# Antibody substitutions at the surface of an archaeal HEPN protein

The target was a HEPN domain-containing protein from Archaea: MINPVSEVRYRYRLAVEHLERAERLFSLGDWAGVVAYSQLAVENFAKAVVAVFEVPTWSYDPSNQLRSLLDAVPLEARREAEELANIARDLAPEHGRTSYGEPSAGLVPSDIYKREHAVEALEKGRRARELAGKVLGAMGIAP

The starting antibody Fv, with VH and VL each numbered sequentially: VH: QVQLVQSGAEVKKPGASVKVSCKASGYTFLKHQMHWVRQAPGQGLEWMGYIVPLINLGKYNEKFKGKATMTSDTSASTAYMELSSLRSDDTAVYYCARFIDGGRAFLYWGQGTTVTVSS VL: DIVMTQSPSTLSASVGDRVTITCKASQSISSKFAWYQQKPGKAPKLLISDATTLQSGVPSRFSGSGSGTEFTLTISSLQPDDFATYFCQQTYSSHLTFGQGTKLEIK

Predicted complex (target, then binder):
């Protein structure tokens, strides 16, 4: 049995910090940076929910771990937890790609990531914040 | 194989309380909710609520708030339901039940615990 | 609350008969629906989940159909072991509800 509240709040705060950084990078036009920090935000929002039940995986994609816990999530928030897992899965491929681009094709991240990619990633980051808040709230945890 | 074994039948007087246990085996107890369903004599099934074991969080059908308290002991893989201020209309069979994996249908049921409240 | 209404309340039938039990939901519940069988003194047994998915070990003579507000359980050729009470359940909302039951009796 873990003592989850401090780990949950750490992960949630970390995710918010990354999301706020993504917001600032958006205003600077750093599209790859926005995607990178949106992915980190989403990853850590999902891990905040996982931390209620067990030690989060080291992986940058916690979606399978979160799915394995859906049966424990309160009924009123199970859809929200599943959507959070889907978002974490959707952004997981961006983890390394935003740092290295496509090396086999000789592409750096700025060749790949444009404003529309940043918009989509940031929206997922904001949504993940809402979803994590709802799931934690259903469990009686104020992040 | 999943197994749910409940405590034995209880006979109580009005105003008393009763605590029913449900010992689980064959799965990871903390990864699943435990639900409680009652069946009054000659009546249908009525969902009462559930416990989220790891955080000991009860979620209740509004009808049973204040009547039922659902708890768990994860180290013993056991769920509990306590009924307070018993009345004759609390006479029923009480089942613990667990959902099918990934769904909300009850695949696994305890054998039931008969609680009889008589003056 | 989502009210589940079963019909008929009691059904008399003979071995070999095809029988149908209906359950209506007070609002659309998609296919979030289950059927149970219960014999006297025993816990309910899950027959069908998600309206149509037959559970492992349940005879193929049982089938479920429907979505939205109306659901049916069909037993294609009634066997002696099938005389029991049948309950439906919606699995759509966070407040779970059952139908009142249908008692299937030998004619």
């Amino acid at each position: 049995m873990i003592n989850p509240v401090s780990e949950v709040r750490y992960r949630y705060r970390l995710a918010v910090e990354h999301l706020e950084r993504a917001e600032r990078l958006f205003s600077l036009g750093d599209w790859a940076g926005v995607v990178a920090y949106s992915q980190l935000a989403v990853e850590n929002f999902a891990k905040a929910v996982v931390a209620v039940f067990e030690v989060p995986t080291w992986s940058y994609d916690p979606s399978n771990q979160l799915r394995s816990l859906l049966d424990a999530v309160p009924l009123e928030a199970r859809r929200e937890a599943e959507e959070l897992a889907n978002i974490a899965r959707d952004l997981a491929p961006e983890h390394g790609r935003t740092s290295y681009g496509e090396p086999s094709a000789g592409l750096v991240p700025s060749d790949i990531y444009k404003r529309e990619h940043a918009v989509e990633a940031l929206e997922k980051g904001r949504r993940a914040r809402e979803l994590a808040g709802k799931v934690l709230g259903a469990m009686g945890i104020a992040p | 194989q999943v197994q749910l074994v409940q405590s034995g039948a209880e006979v109580k007087k009005p105003g008393a309380s009763v605590k029913v246990s449900c010992k689980a085996s064959g799965y990871t107890f903390l990864k699943h909710q435990m639900h409680w369903v009652r069946q009054a004599p000659g009546q249908g099934l009525e969902w009462m609520g559930y416990i989220v074991p790891l955080i000991n969080l009860g979620k209740y059908n509004e009808k049973f708030k204040g009547k039922a308290t659902m708890t768990s002991d994860t180290s013993a893989s056991t769920a509990y339901m306590e009924l307070s201020s018993l009345r004759s209309d609390d006479t029923a069979v009480y089942y613990c039940a667990r959902f099918i994996d990934g769904g909300r249908a009850f695949l696994y049921w305890g054998q039931g615990t008969t609680v009889t409240v008589s003056s | 609350d989502i009210v589940m209404t079963q019909s008929p309340s009691t059904l008399s039938a003979s071995v070999g008969d095809r029988v149908t039990i209906t359950c209506k939901a007070s609002q659309s519940i998609s296919s979030k629906f289950a059927w149970y069988q219960q014999k006297p003194g025993k816990a309910p047994k899950l027959l069908i989940s998600d309206a149509t998915t037959l559970q492992s070990g349940v005879p193929s003579r049982f089938s479920g159909s429907g979505s939205g507000t109306e659901f049916t359980l069909t037993i294609s050729s009634l066997q002696p072991d099938d005389f029991a009470t049948y309950f439906c359940q919606q699995t759509y909302s966070s407040h779970l509800t059952f139908g009142q039951g249908t008692k299937l009796e030998i004619k």

All structures, and the effects of every substitution, were inferred from computational predictions rather than measured.

## Trial 1: VH Y50H and I55V

Both substitutions lay in CDR-H2. VH Y50 rested against target P74 and L75 and hydrogen-bonded to the L75 backbone, while VH I55 touched target M139.

The variant ranked far lower than its parent, the starting design, and could not be placed reliably on the target. Both replacements were smaller and may have loosened the packing.

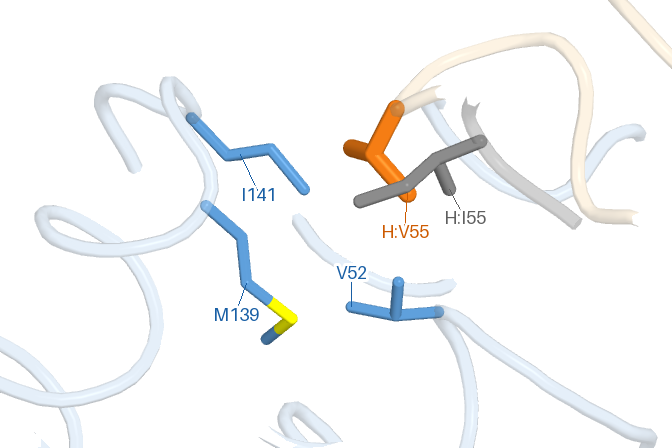
VH I55V near target V52, M139 and I141, with the old side chain gray, the new one orange and target residues blue. Only one of the repeated predictions is pictured each time, with dashes for its possible hydrogen bonds; the text goes by what most predictions agree on, which may be fewer bonds.

## Trial 2: VH H35T

In CDR-H1, VH H35 only grazed target L75.

Threonine ranked lower and made no consistent contact with the target. So faint a contact hardly explained the drop, though histidine may have supported neighboring antibody side chains.

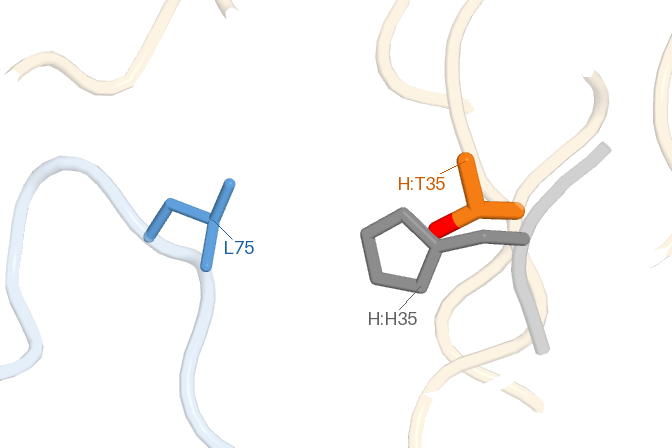
VH H35T with target L75.

## Trial 3: VH Y50L and R104Y

Like VH Y50, VH R104 in CDR-H3 lay against target L75 and hydrogen-bonded to its backbone. It also sat near another positive charge, target R78.

This pair ranked far below the parent, with no dependable binding arrangement. Any relief from charge repulsion was probably outweighed by disturbing two partners of target L75.

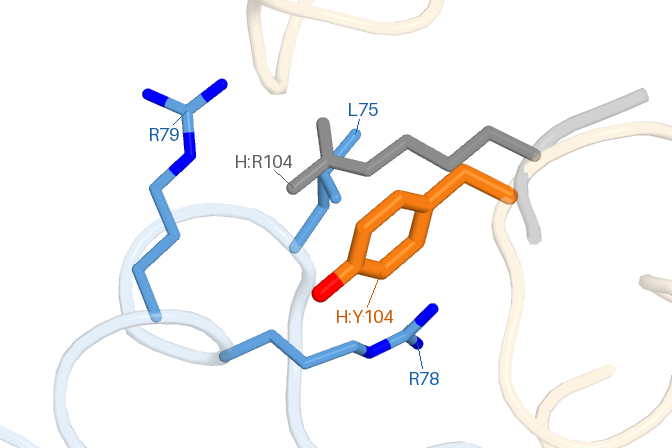
VH R104Y with target L75, R78 and R79.

## Trial 4: VH Y50A and L54I

VH Y50 covered target P74 and L75, while VH L54, also in CDR-H2, met target F53.

The ranking fell sharply, and the antibody's placement was uncertain. Losing the tyrosine ring seemed a likelier cause than exchanging leucine for its isomer, but neither change was tested alone.

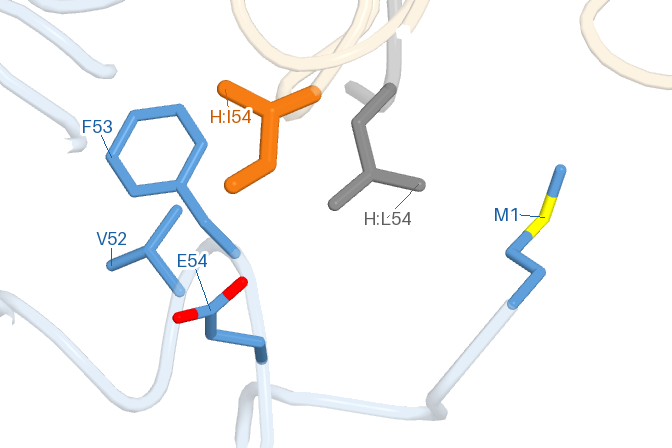
VH L54I overlaid on the parent's pose, with target M1, V52, F53 and E54.

## Trial 5: VH I55F and G102Y

VH I55 contacted target M139, and the backbone of VH G102 in CDR-H3 hydrogen-bonded to target D71.

Together, the substitutions ranked much lower and gave no trustworthy pose. Either ring could have crowded the interface, and replacing glycine may have restricted the loop's shape.

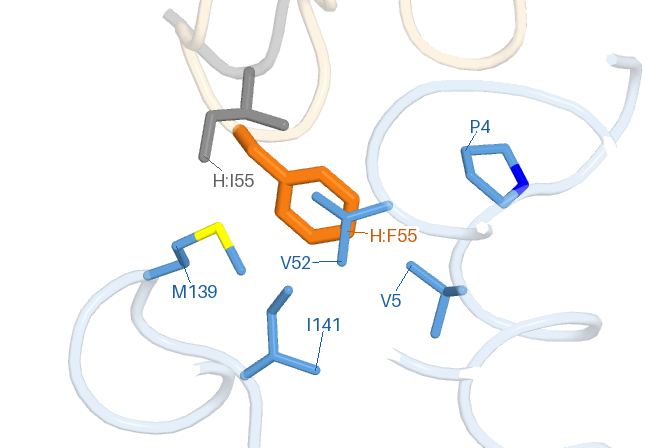
VH I55F with target P4, V5, V52, M139 and I141.

## Trial 6: VH Q33L

VH Q33 in CDR-H1 touched target A72 and hydrogen-bonded to the backbone of target V73.

Leucine ranked higher, and this variant became the parent. VH L33 nestled against target A72, V73 and L75 and formed a backbone-to-backbone hydrogen bond with target D71. A nonpolar side chain apparently suited this hydrophobic stretch well enough to repay the loss of glutamine's hydrogen bond.

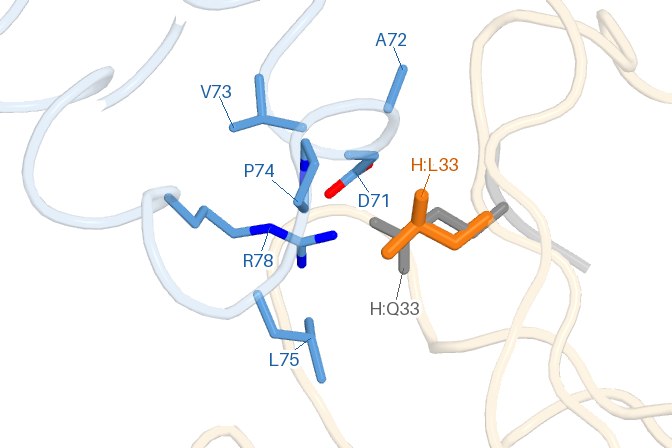
VH Q33L with target D71, A72, V73, P74, L75 and R78.

## Trial 7: VH Y50D

In the new parent, VH Y50 still lay against target P74 and L75 and bonded to the L75 backbone.

Aspartate alone sent the design far down the ranking, leaving no reliable pose. Short and charged, it probably could neither cover those nonpolar residues nor donate tyrosine's hydrogen bond.

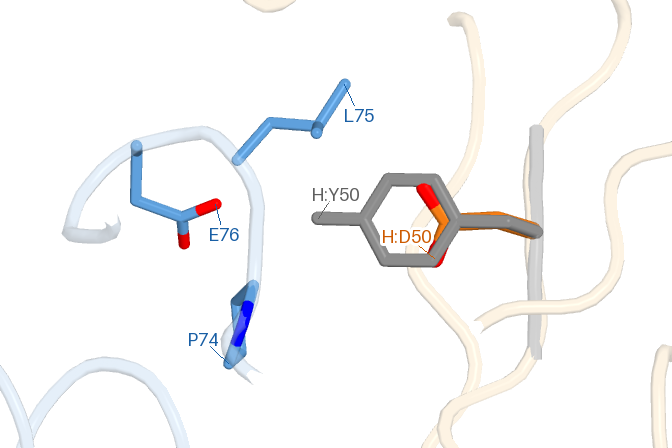
VH Y50D overlaid on the parent's pose, with target P74, L75 and E76.

## Trial 8: VH K31W and VL S94F

VH K31 in CDR-H1 formed a salt bridge with target E54, touched target L69 and shared a backbone hydrogen bond with target A72. VL S94 in CDR-L3 sat against target L75 and E76.

The variant ranked far lower, and its contacts could not be assigned with confidence. Tryptophan could not preserve the salt bridge, and phenylalanine may have overfilled serine's space. Either could have been responsible.

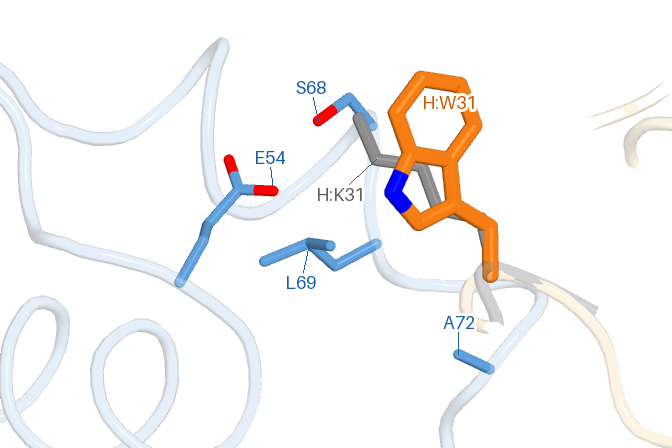
VH K31W overlaid on the parent's pose, with target E54, S68, L69 and A72.

## Trial 9: VH Y50W and G102N

These positions held neighboring parts of the target: VH Y50 met P74 and L75, and the VH G102 backbone bonded to D71.

A much lower ranking followed, without a convincing pose. Tryptophan may have been too bulky, or asparagine may have fitted poorly where glycine let the loop bend.

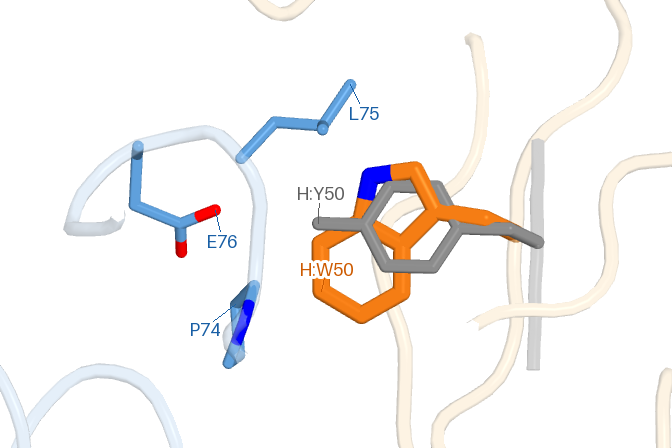
VH Y50W overlaid on the parent's pose, with target P74, L75 and E76.

## Trial 10: VH Y50F and L57F

VH Y50F kept the ring but removed the hydroxyl that bonded to the target L75 backbone. VH L57, in CDR-H2, leaned on target M139.

The pair ranked far below the parent, with its placement unresolved. A need for tyrosine's ring and hydroxyl together would fit every replacement of VH Y50, although crowding by VH F57 could also explain this result.

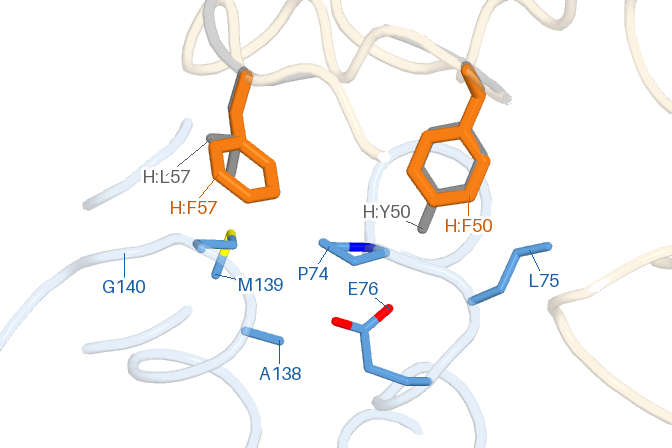
VH Y50F and L57F overlaid on the parent's pose, with target P74, L75, E76, A138, M139 and G140.

## Trial 11: VH L54V and D101T

VH L54 touched target F53, while VH D101 in CDR-H3 sat close to target D71, which was also negatively charged.

The combination ranked higher and became the parent, retaining VH L33. VH V54 contacted both target V52 and F53, VH L30 gained contact with target F53, and VH T101 just brushed target D71. Better hydrophobic packing and reduced repulsion were both plausible reasons, but their shares could not be separated.

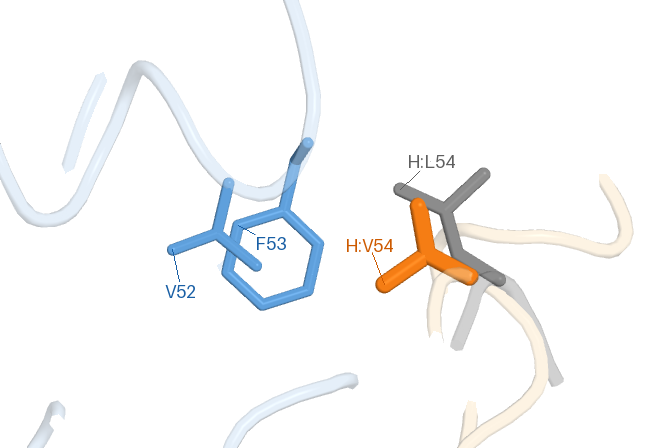
VH L54V with target V52 and F53.

## Trial 12: VH G103Y

In this parent, VH G103 in CDR-H3 made only glancing contact with target D71 and R78.

Tyrosine ranked far lower and found no lasting partner on the target. The hydrogen bonds from VH G102 to target D71 and from VH R104 to target L75 disappeared, as did the contact between VH L30 and target F53. New hydrogen bonds from VH T101 to target D71, and packing of VH H35 against target L75, did not compensate. The bulky residue probably reshaped the loop.

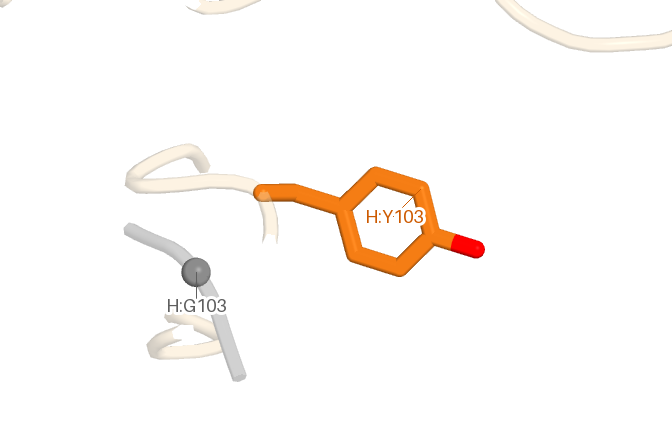
VH G103Y, with no target residue near enough to be drawn.

## Trial 13: VH F99T and VL L96T

VH F99 in CDR-H3 and VL L96 in CDR-L3 both pressed against target L75.

The design ranked much lower than the parent. The antibody adopted a different pose, in which neither threonine kept a stable target contact. The smaller, more polar side chains likely opened up the hydrophobic pocket around target L75.

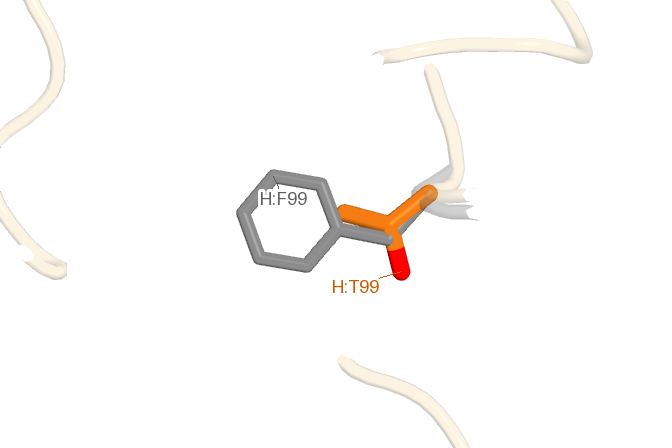
VH F99T, with the parent overlaid on the new pose and no target residue close enough to be drawn.

## Trial 14: VH F99L

Here the VH F99 ring, which lay against target L75, was replaced on its own.

The ranking was essentially unchanged, and the parent was kept. VH L99 only skimmed target L75 and R78, and VH L30 lost its contact with target F53. An aromatic ring thus seemed dispensable here, at least with a hydrophobic replacement and VL L96 intact.

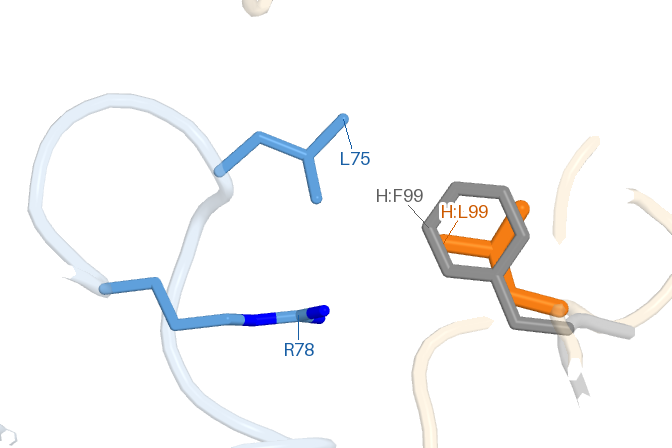
VH F99L with target L75 and R78.

## The final design

The best design came from trial 11 and carried VH Q33L, L54V and D101T. It ranked far higher than the start, and its interface was predicted with confidence.

Its sequence: VH: QVQLVQSGAEVKKPGASVKVSCKASGYTFLKHLMHWVRQAPGQGLEWMGYIVPVINLGKYNEKFKGKATMTSDTSASTAYMELSSLRSDDTAVYYCARFITGGRAFLYWGQGTTVTVSS VL: DIVMTQSPSTLSASVGDRVTITCKASQSISSKFAWYQQKPGKAPKLLISDATTLQSGVPSRFSGSGSGTEFTLTISSLQPDDFATYFCQQTYSSHLTFGQGTKLEIK

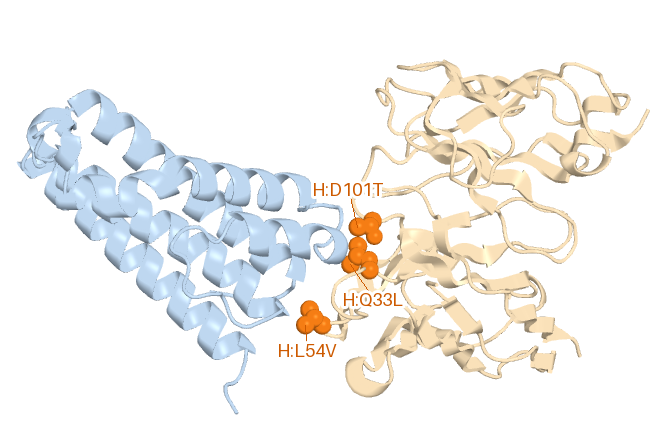
The final complex, with the target pale blue, the antibody pale orange and side chains that differ from the start shown as orange spheres.

## What this target wants from a binder

The predictions favored a hydrophobic pocket around target L75, built from VH L33, Y50 and F99 and VL L96, and flanked by VH R104 and VL S94. VH Y50 and R104 also hydrogen-bonded to that target residue's backbone. Every variant lacking VH Y50 ranked far lower, though only aspartate was tested alone, whereas VH position 99 tolerated leucine.

Around the pocket, the favored design placed modest nonpolar side chains on nonpolar patches: VH V54 on target V52 and F53, and VH I55 and L57 on target M139. It paired VH K31 and K59 with target E54 and E76, respectively, and put neutral VH T101 beside target D71. These preferences were less certain, resting on modelled contacts and paired substitutions.

The predictions argued against threonine at VH position 35, a smaller and more polar pocket lining, and larger residues in place of VH G103 or, less conclusively, G102. Every variant that introduced a new aromatic side chain ranked far lower.